An aspartate sits beside a glycine in a short loop between two strands of a Yersinia chaperone protein, the target here. The binder is an antibody Fv, with VH and VL each numbered sequentially. Every structure is computed, and every outcome comes from scoring those modelled interfaces rather than from measurement.

Target sequence: MDESSQLLLQYFATYPHEEGDYININGEYIVYIDTNDDKAELICPFTPVPQQYDSLLQLLSYNYGSKVIFSAADGLVLATTYIDMNDEAEQITEQFQRYLAYIVQTKEQVAYL

Starting binder: VH: EVQLVQSGAEVKKPGASVKVSCKASGYTFTFSYMHWVRQAPGQGLEWMGRIDPSNGDTNYAQKFQGRVTMTRDTSISTAYMELSRLRSDDTAVYYCARNTIDYWGQGTLVTVSS VL: QSVLTQPPSVSEAPRQRVTISCSGSSSKRRLYAEHWYQQLPGKAPKLLIYYAIQRPAGVSDRFSGSKSGTSASLAISGLQSEDEADYYCAALNLRAGSAVFGGGTKLTVL

This is the structural model for those sequences.
């Protein structure tokens, strides 16, 4: 578990379940967080919208059956997911780590196009 | 290409109202908020409010609540901002800006003088 | 409503780096994103940075944004005379669609 993931887990454990904030991941990603007792909504603007038709189709295809939904605002791709705050701390951390890994992987994949 | 074209400059007397238009093109008008921001001469930017063109829902800055009305006509992709009971300190350039305030209209100068 | 504080002015020599701060983007507000705007004299503002750190297409990589705690910053490297302008931060509530602007910072390149 890297330092950023540990800080996010501490963030969830520290905050009351009413107000969200953000997590800065090494200056490379800002994850906006909206938390209540039941779930945390995570929103991360992370890459420019690809210009090529095939890249756009690939990005849209990632949404099918996924817990992470990609959308676009003002030329940026936003990754949105929900984490169940009733899960154990280890599961919450794992879900966040998978979310970040998926964002990084997706950014690299669309850059090839 | 996104364009926001605003109506021309206006001169008004105190107590009057002004209605500024903002015609949008190059994107789907109903998919994005439209914001109104003003700037008095030599002053900073001041957010007035925004409208959701899909349903007409609005959110106004408290300073303008009760004096500002934002509307739209989706058939011509045009947003409107009306400011009533004008005062001399309402003299400003009024801008429309779409979405997350990423594209700006050219501005409309409104001068309020007796 | 939140108040965003910017220095009224900053100045720096050509080819140097300057930073402009924006304080008061409170972590107690849900989904507030900082954007930065450049306003050249007599022109409408232009978006430079959105979502605190992202640069839109066509904006030089000499401009960068950062966010830490309750503050955001705009950095401009390799200063040019064409960078003389007013710079505004804004905090946008991504859910309610409301916004507030900082007071603006006048940049002078000496």
């Amino acid at each position: 578990m890297d330092e950023s993931s540990q800080l996010l887990l501490q963030y969830f454990a520290t905050y009351p379940h009413e107000e969200g904030d953000y997590i800065n991941i090494n200056g490379e990603y800002i994850v906006y967080i909206d938390t209540n007792d039941d779930k945390a909504e995570l929103i991360c603007p992370f890459t420019p919208v690809p210009q090529q038709y095939d890249s756009l189709l690939q990005l849209l295809s990632y949404n099918y059956g996924s817990k992470v939904i990609f959308s676009a605002a003002d030329g940026l791709v936003l990754a949105t997911t929900y984490i169940d705050m009733n899960d154990e701390a280890e599961q919450i951390t794992e879900q966040f780590q998978r979310y970040l890994a998926y964002i990084v992987q997706t950014k690299e994949q669309v850059a090839y196009l | 290409e996104v364009q926001l074209v605003q109506s021309g400059a206006e001169v008004k007397k105190p107590g009057a109202s002004v209605k500024v238009s903002c015609k949008a093109s190059g994107y789907t008008f109903t998919f994005s908020y439209m914001h109104w921001v003003r700037q008095a001469p030599g002053q900073g930017l001041e957010w007035m409010g925004r409208i959701d063109p899909s349903n007409g829902d609005t959110n106004y800055a408290q300073k303008f609540q009760g004096r500002v009305t934002m509307t739209r006509d989706t058939s011509i992709s045009t947003a409107y901002m009306e400011l009533s009971r004008l005062r001399s300190d309402d003299t400003a350039v009024y801008y429309c800006a779409r979405n997350t305030i990423d594209y700006w209209g050219q501005g409309t100068l409104v001068t309020v003088s007796s | 409503q939140s108040v965003l504080t910017q220095p009224p002015s900053v100045s720096e020599a050509p080819r140097q780096r300057v930073t402009i701060s924006c304080s008061g983007s409170s972590s107690k507000r849900r989904l507030y994103a900082e954007h930065w705007y450049q306003q050249l004299p007599g022109k409408a503002p232009k978006l430079l940075i959105y979502y605190a750190i992202q640069r839109p297409a066509g904006v030089s990589d000499r401009f960068s944004g950062s966010k830490s705690g309750t503050s955001a910053s705009l950095a401009i490297s390799g200063l040019q005379s064409e960078d003389e302008a007013d710079y505004y931060c804004a905090a946008l509530n991504l859910r309610a669609g409301s916004a507030v602007f900082g007071g603006g910072t006048k940049l002078t390149v000496l």

Each mutant is compared with the parent sequence, the best design up to that point. The model cannot place the starting binder with confidence.

What happens when VL takes glycine in place of Ser27 and histidine in place of Arg30, both in CDR-L1, plus serine in place of framework Tyr50? The mutant is a poorer predicted binder. Neither version docks reliably, so contacts cannot say why.

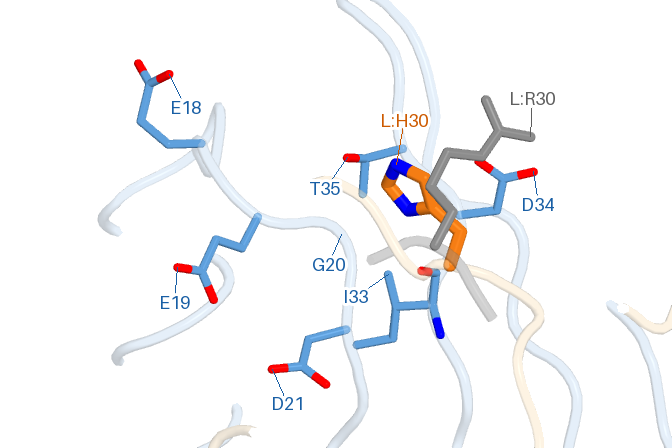
Histidine in place of VL Arg30 with target Asp21 and Asp34, the old side chain gray, the new one orange and target residues blue. Throughout, dashed lines are the polar contacts of just the one model drawn; a bond that most other predictions lack is treated as absent in the text.

How about histidine in place of VL Tyr32 in CDR-L1 and phenylalanine in place of VL Arg95 in CDR-L3? By the model, this mutant is less likely to bind. It gives up a positive charge, but its placement is too uncertain to identify a cause.

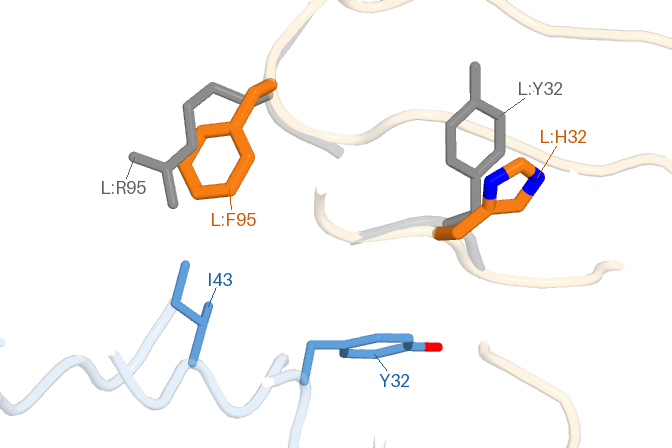
VL His32 and Phe95 with target Tyr32 and Ile43, the old binder overlaid on the new pose.

What comes of leucine in place of VL Ala33 in CDR-L1 and valine in place of VL Ala99 in CDR-L3? These larger hydrophobic side chains are predicted to be harmful together, and there is still no dependable interface to interpret.

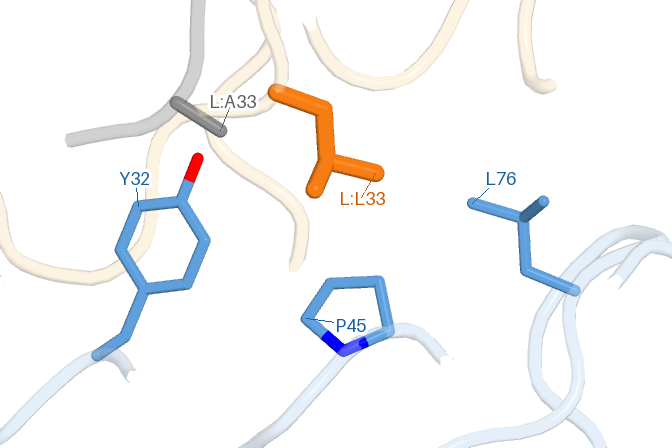
Leucine in place of VL Ala33 with target Tyr32, Pro45 and Leu76.

And glycine in place of VL Leu31 in CDR-L1, with arginine in place of framework VL Tyr50? The mutant is inferior by the score. Two hydrophobic surfaces are lost, though an unsettled pose cannot show whether that matters.

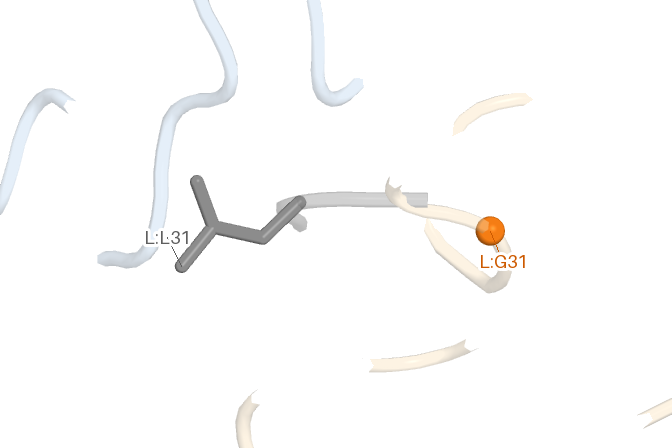
Glycine in place of VL Leu31, overlaid on the new pose, with no target residue near enough to draw.

What follows from aspartate in place of VH Asn99 in CDR-H3 and lysine in place of VL Gln54 in CDR-L2? The added charges are expected to reduce affinity. Docking remains uncertain, and the starting sequence is still the parent.

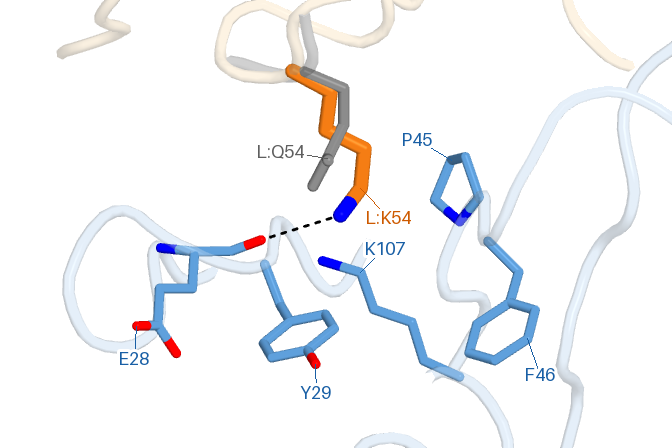
Lysine in place of VL Gln54 with target Glu28, Pro45 and Phe46, the old binder overlaid on the new pose.

How does the binder fare with tyrosine in place of VH Thr100 in CDR-H3 and serine in place of VL Gly97 in CDR-L3? It is far more likely to bind, by the model, and becomes the parent. A credible pose appears. The backbone of VH Tyr100 hydrogen-bonds to that of target Asp74, the loop aspartate, and the residue rests against target Gly75 and Leu76. VL Ser97 also lies against that aspartate. Glycine leaves room for a broad ring, which may be why tyrosine fits, but neither substitution is tested alone.

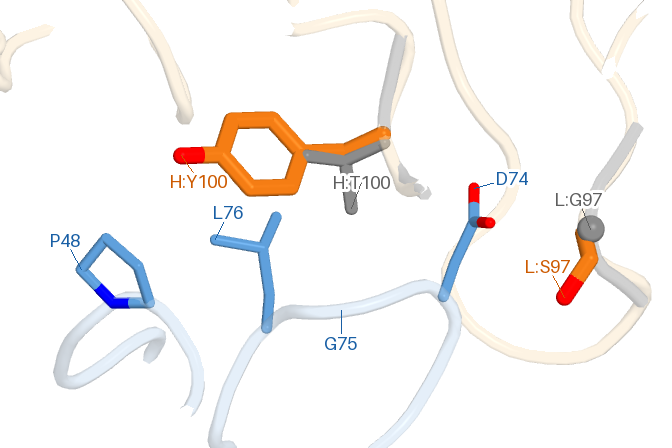
VH Tyr100 and VL Ser97 with target Asp74, Gly75 and Leu76, the old binder overlaid on the new pose.

What does aspartate in place of VH Asn99 do on this parent, alongside threonine in place of VL Ala33? The pair is expected to enhance affinity and is carried forward. The asparagine only grazes target Asp74 and Gly75, while the aspartate fits closely against both, despite bringing like charges together. VL residue 33 brushes target Tyr32 either way. Elsewhere, hydrogen bonds form from VL Tyr32, Tyr51 and Gln54 to target Tyr32, Val77 and Phe46, respectively. The benefit may lie in this wider settling.

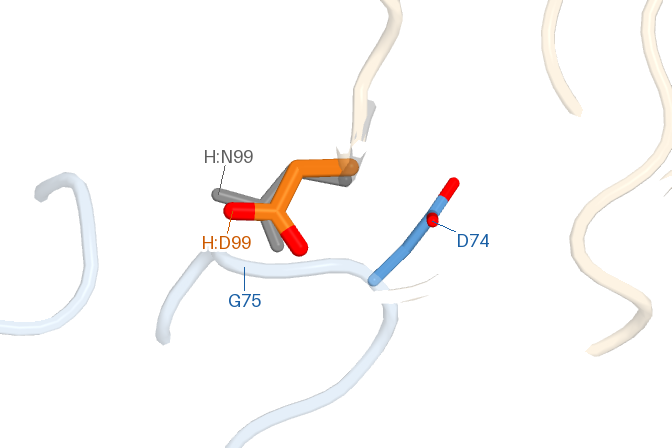
Aspartate in place of VH Asn99 with target Asp74 and Gly75.

Suppose CDR-H3 takes leucine in place of VH Arg98 and threonine in place of VH Asp99, while CDR-L1 takes tryptophan in place of VL His35? The result is a poorer predicted binder. The threonine swaps charge repulsion for a hydrogen bond to target Asp74, the leucine loses a faint touch on target Gln51, and the tryptophan skims target Leu76 as histidine did. However, VH Tyr100 loses its backbone bond, and the bonds from VL Tyr51 and Gln54 vanish, plausibly outweighing the gains.

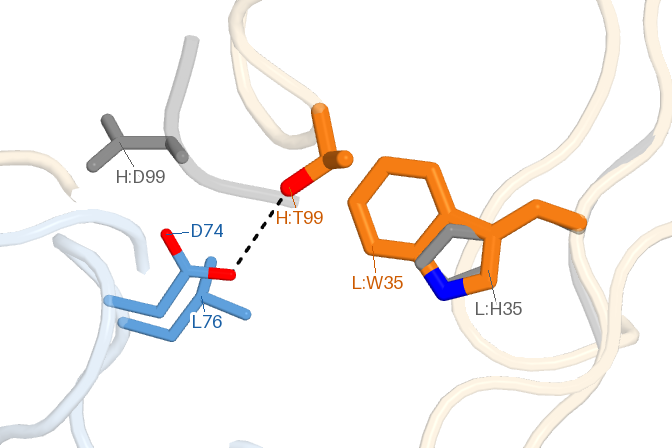
VH Thr99 and VL Trp35 with target Asp74 and Leu76, the old binder overlaid on the new pose.

What if VH has arginine in place of Phe31 and serine in place of Tyr33 in CDR-H1, and leucine in place of Pro53 in CDR-H2? This mutant is superior by the score and becomes the parent. Where the tyrosine leaned on target Asp74, serine hydrogen-bonds to it. VH Arg50 gains a salt bridge to the same aspartate, while VH His35 loses its hydrogen bond there. A smaller side chain may let the carboxylate reach more suitable partners. VH Arg31 just reaches target Leu56 and VH Leu53 makes no lasting contact, though neither can be ruled out as a contributor.

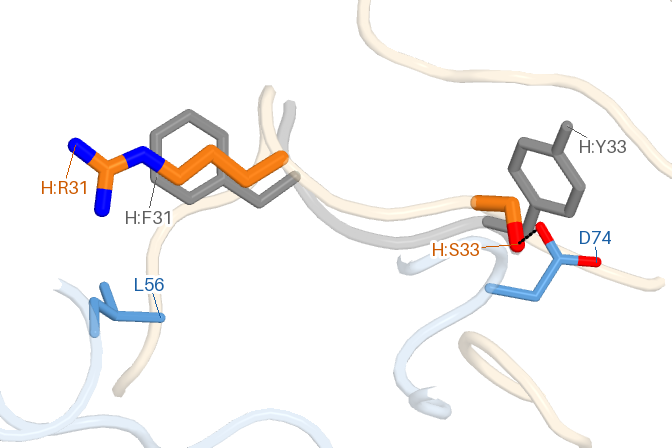
VH Ser33 and Arg31 with target Asp74 and Leu56.

What is the effect of isoleucine in place of VH Tyr27 in CDR-H1, with lysine in place of VL Arg29 and glutamine in place of VL Glu34 in CDR-L1? The set is predicted to be harmless but no help, so the parent stays. The old residues only skirt target Gln51, Asp21 and Tyr32, respectively, and only the lysine keeps its touch. VL Lys67 also loses a hydrogen bond to target Tyr32. These contacts appear peripheral.

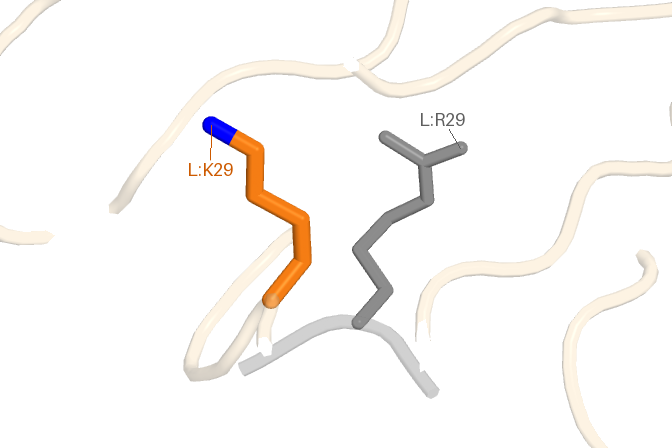
Lysine in place of VL Arg29, with no target residue near enough to draw.

Where do alanine in place of VL Tyr51 in CDR-L2 and threonine in place of VL Leu92 in CDR-L3 lead? They give a better predicted binder, which becomes the parent. The tyrosine covered target Pro45, Leu76 and Leu78 and bonded to the backbone of target Val77, whereas alanine meets only the proline. VL residue 92 has no regular target partner in either form. VL Thr33 now nestles against target Tyr32, but other contacts are lost, including hydrogen bonds to that tyrosine. The contacts do not readily explain the gain.

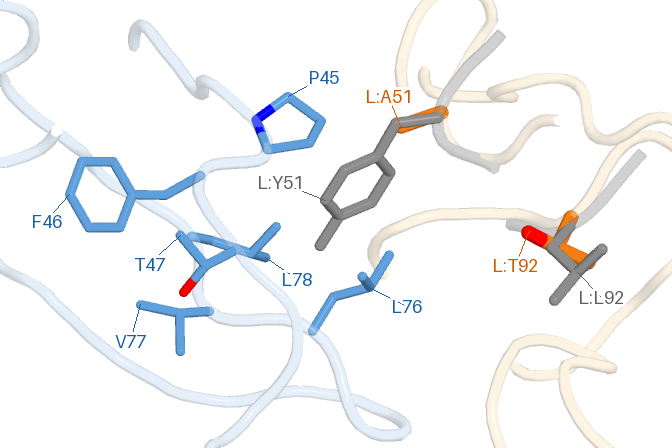
VL Ala51 and Thr92 with target Pro45, Leu76, Val77 and Leu78.

How do proline in place of VH Asp99 and arginine in place of VL Leu31 compare? By the model, the mutant is less likely to bind. Proline keeps the fit against target Asp74 and Gly75. The arginine retains leucine's contact with target Asp34 and Ile43, reaches target Tyr32, and forms salt bridges to target Asp34 and Glu41. Yet the backbone bond to target Asp21 goes, as do VL Arg30's bridge to target Asp34 and VL Thr33's packing. The new charge may merely displace its neighbour, or proline may constrain CDR-H3.

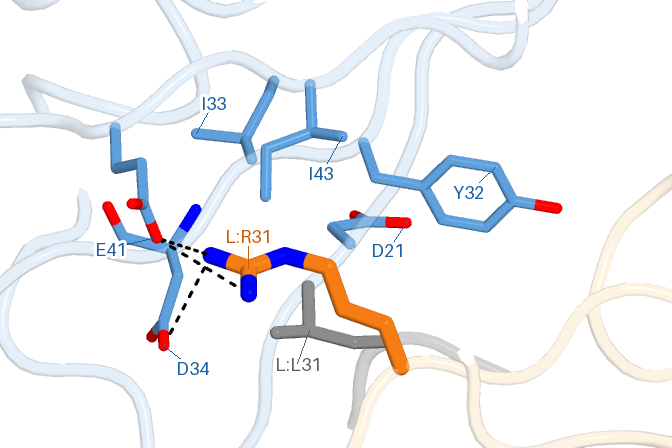
Arginine in place of VL Leu31 with target Asp21, Asp34, Glu41 and Ile43.

What about leucine in place of VL Tyr32 and lysine in place of VL Arg95? Predicted binding is about level, and the parent is kept. Lysine preserves arginine's salt bridges to target Asp34 and Glu41, as suits a like-for-like charge. Leucine makes a backbone hydrogen bond to target Tyr32, which the old residue scarcely met, while VL Leu31 slips off target Ile43.

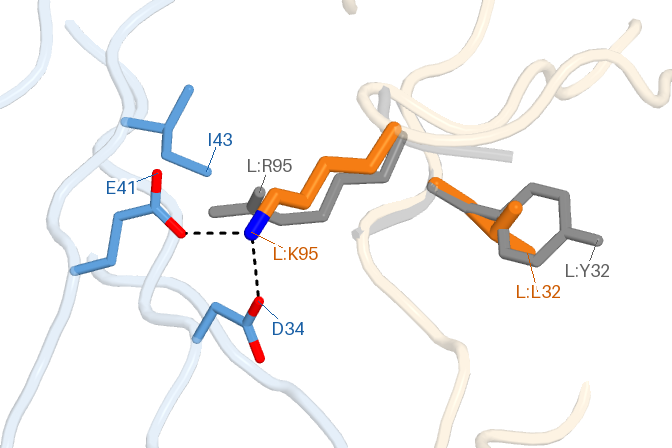
VL Lys95 and Leu32 with target Asp34, Glu41 and Ile43.

What results from asparagine in place of VH Asp99, a reversion, with lysine in place of VL Arg30? The score rates the mutant about equal to the parent, which stays. Asparagine sits against target Asp74 and Gly75 as aspartate does, and lysine keeps the bridge to target Asp34. This suggests that VH residue 99 need not be charged.

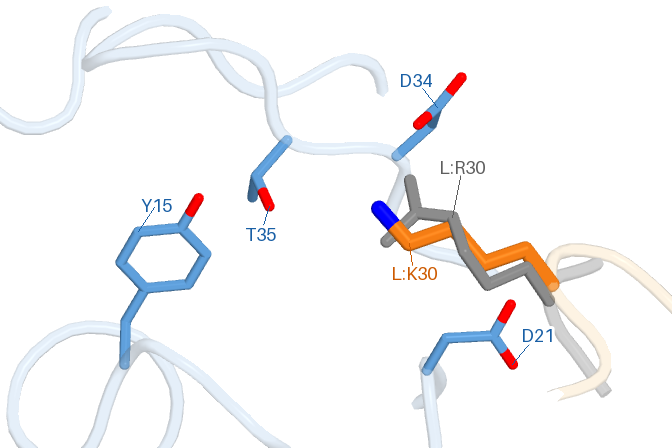
Lysine in place of VL Arg30 with target Asp21 and Asp34.

How does VL respond to glutamate in place of both Leu31 and Thr33, with tryptophan in place of Leu94 in CDR-L3? The mutant is a far poorer predicted binder. VL Glu31 abandons target Asp21, Asp34 and Ile43, probably repelled by this acidic patch. VL Glu33 trades a hydrogen bond and packing with target Tyr32 for contact with target Pro45. The tryptophan also leaves that tyrosine, moving to target Ala73 and Leu78. The three cannot be weighed separately.

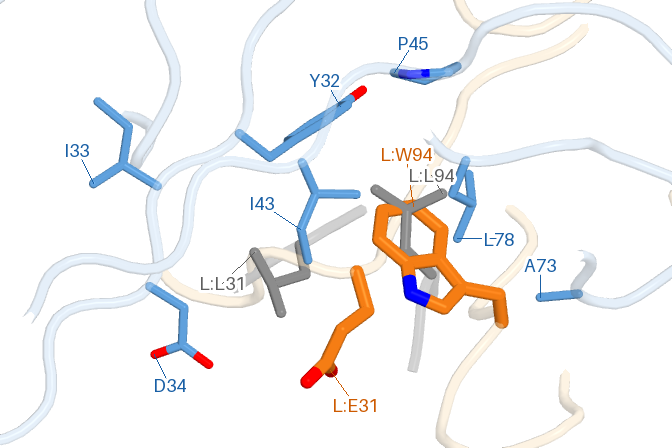
VL Trp94 and Glu31 with target Tyr32, Asp34, Ala73 and Leu78.

And phenylalanine in place of VL Tyr50, with tyrosine in place of VL Arg95? Expected affinity hardly moves, and the parent stands. Phenylalanine still covers target Pro48 and Leu76, so the hydroxyl seems dispensable. VL Tyr95 exchanges the salt bridges for a hydrogen bond to target Glu41 and contact with target Ile43 and Leu78, apparently an even trade.

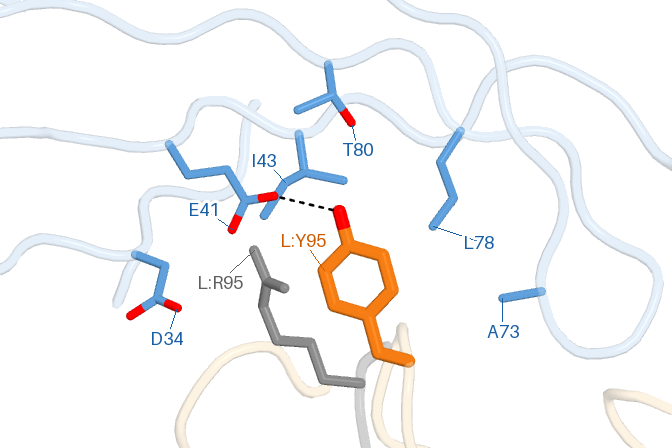
Tyrosine in place of VL Arg95 with target Asp34, Glu41, Ile43 and Leu78.

What happens with isoleucine in place of VH Tyr100 and aspartate in place of VL Leu31? The pair is predicted to be harmful. Isoleucine loses the backbone bond to target Asp74 and the contact with target Gly75 and Leu76. The aspartate, like glutamate before it, holds no target partner, although VL Arg30 gains a bridge to target Asp21. Either loss could account for the decline.

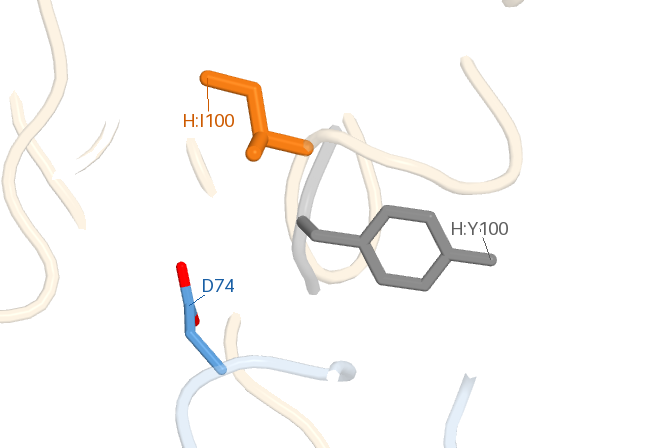
Isoleucine in place of VH Tyr100 with target Asp74, the old binder overlaid on the new pose.

The best design therefore carries VH Arg31, Ser33, Leu53, Asp99 and Tyr100, and VL Thr33, Ala51, Thr92 and Ser97. It is a far better predicted binder than the start, with a confidently modelled interface.

Final binder: VH: EVQLVQSGAEVKKPGASVKVSCKASGYTFTRSSMHWVRQAPGQGLEWMGRIDLSNGDTNYAQKFQGRVTMTRDTSISTAYMELSRLRSDDTAVYYCARDYIDYWGQGTLVTVSS VL: QSVLTQPPSVSEAPRQRVTISCSGSSSKRRLYTEHWYQQLPGKAPKLLIYAAIQRPAGVSDRFSGSKSGTSASLAISGLQSEDEADYYCAATNLRASSAVFGGGTKLTVL

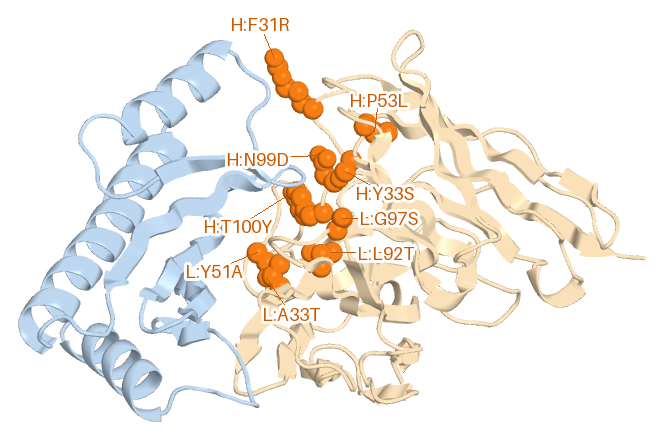
The final complex, target pale blue and binder pale orange, with side chains that differ from the start as orange spheres.

At target Asp74 and its loop, the predictions favor tyrosine at VH 100, a small hydrogen-bond donor at VH 33, arginine at VH 50, and aspartate or asparagine at VH 99. At target Asp34, Glu41 and Ile43, they favor a basic residue at VL 30, leucine at VL 31, and arginine, lysine or tyrosine at VL 95. Target Tyr32 is met by VL Thr33 and Leu94, target Pro48 and Leu76 by an aromatic ring at VL 50, and target Pro45 by a small residue at VL 51. VL Ile53 and framework residues 67 to 70 extend the interface along target Glu19 to Tyr32, though they are never varied. With the caution that substitutions always come in groups, the predictions argue against acids at VL 31 and 33, an extra arginine competing for target Asp34, and changes that cost VH Tyr100 its backbone bond.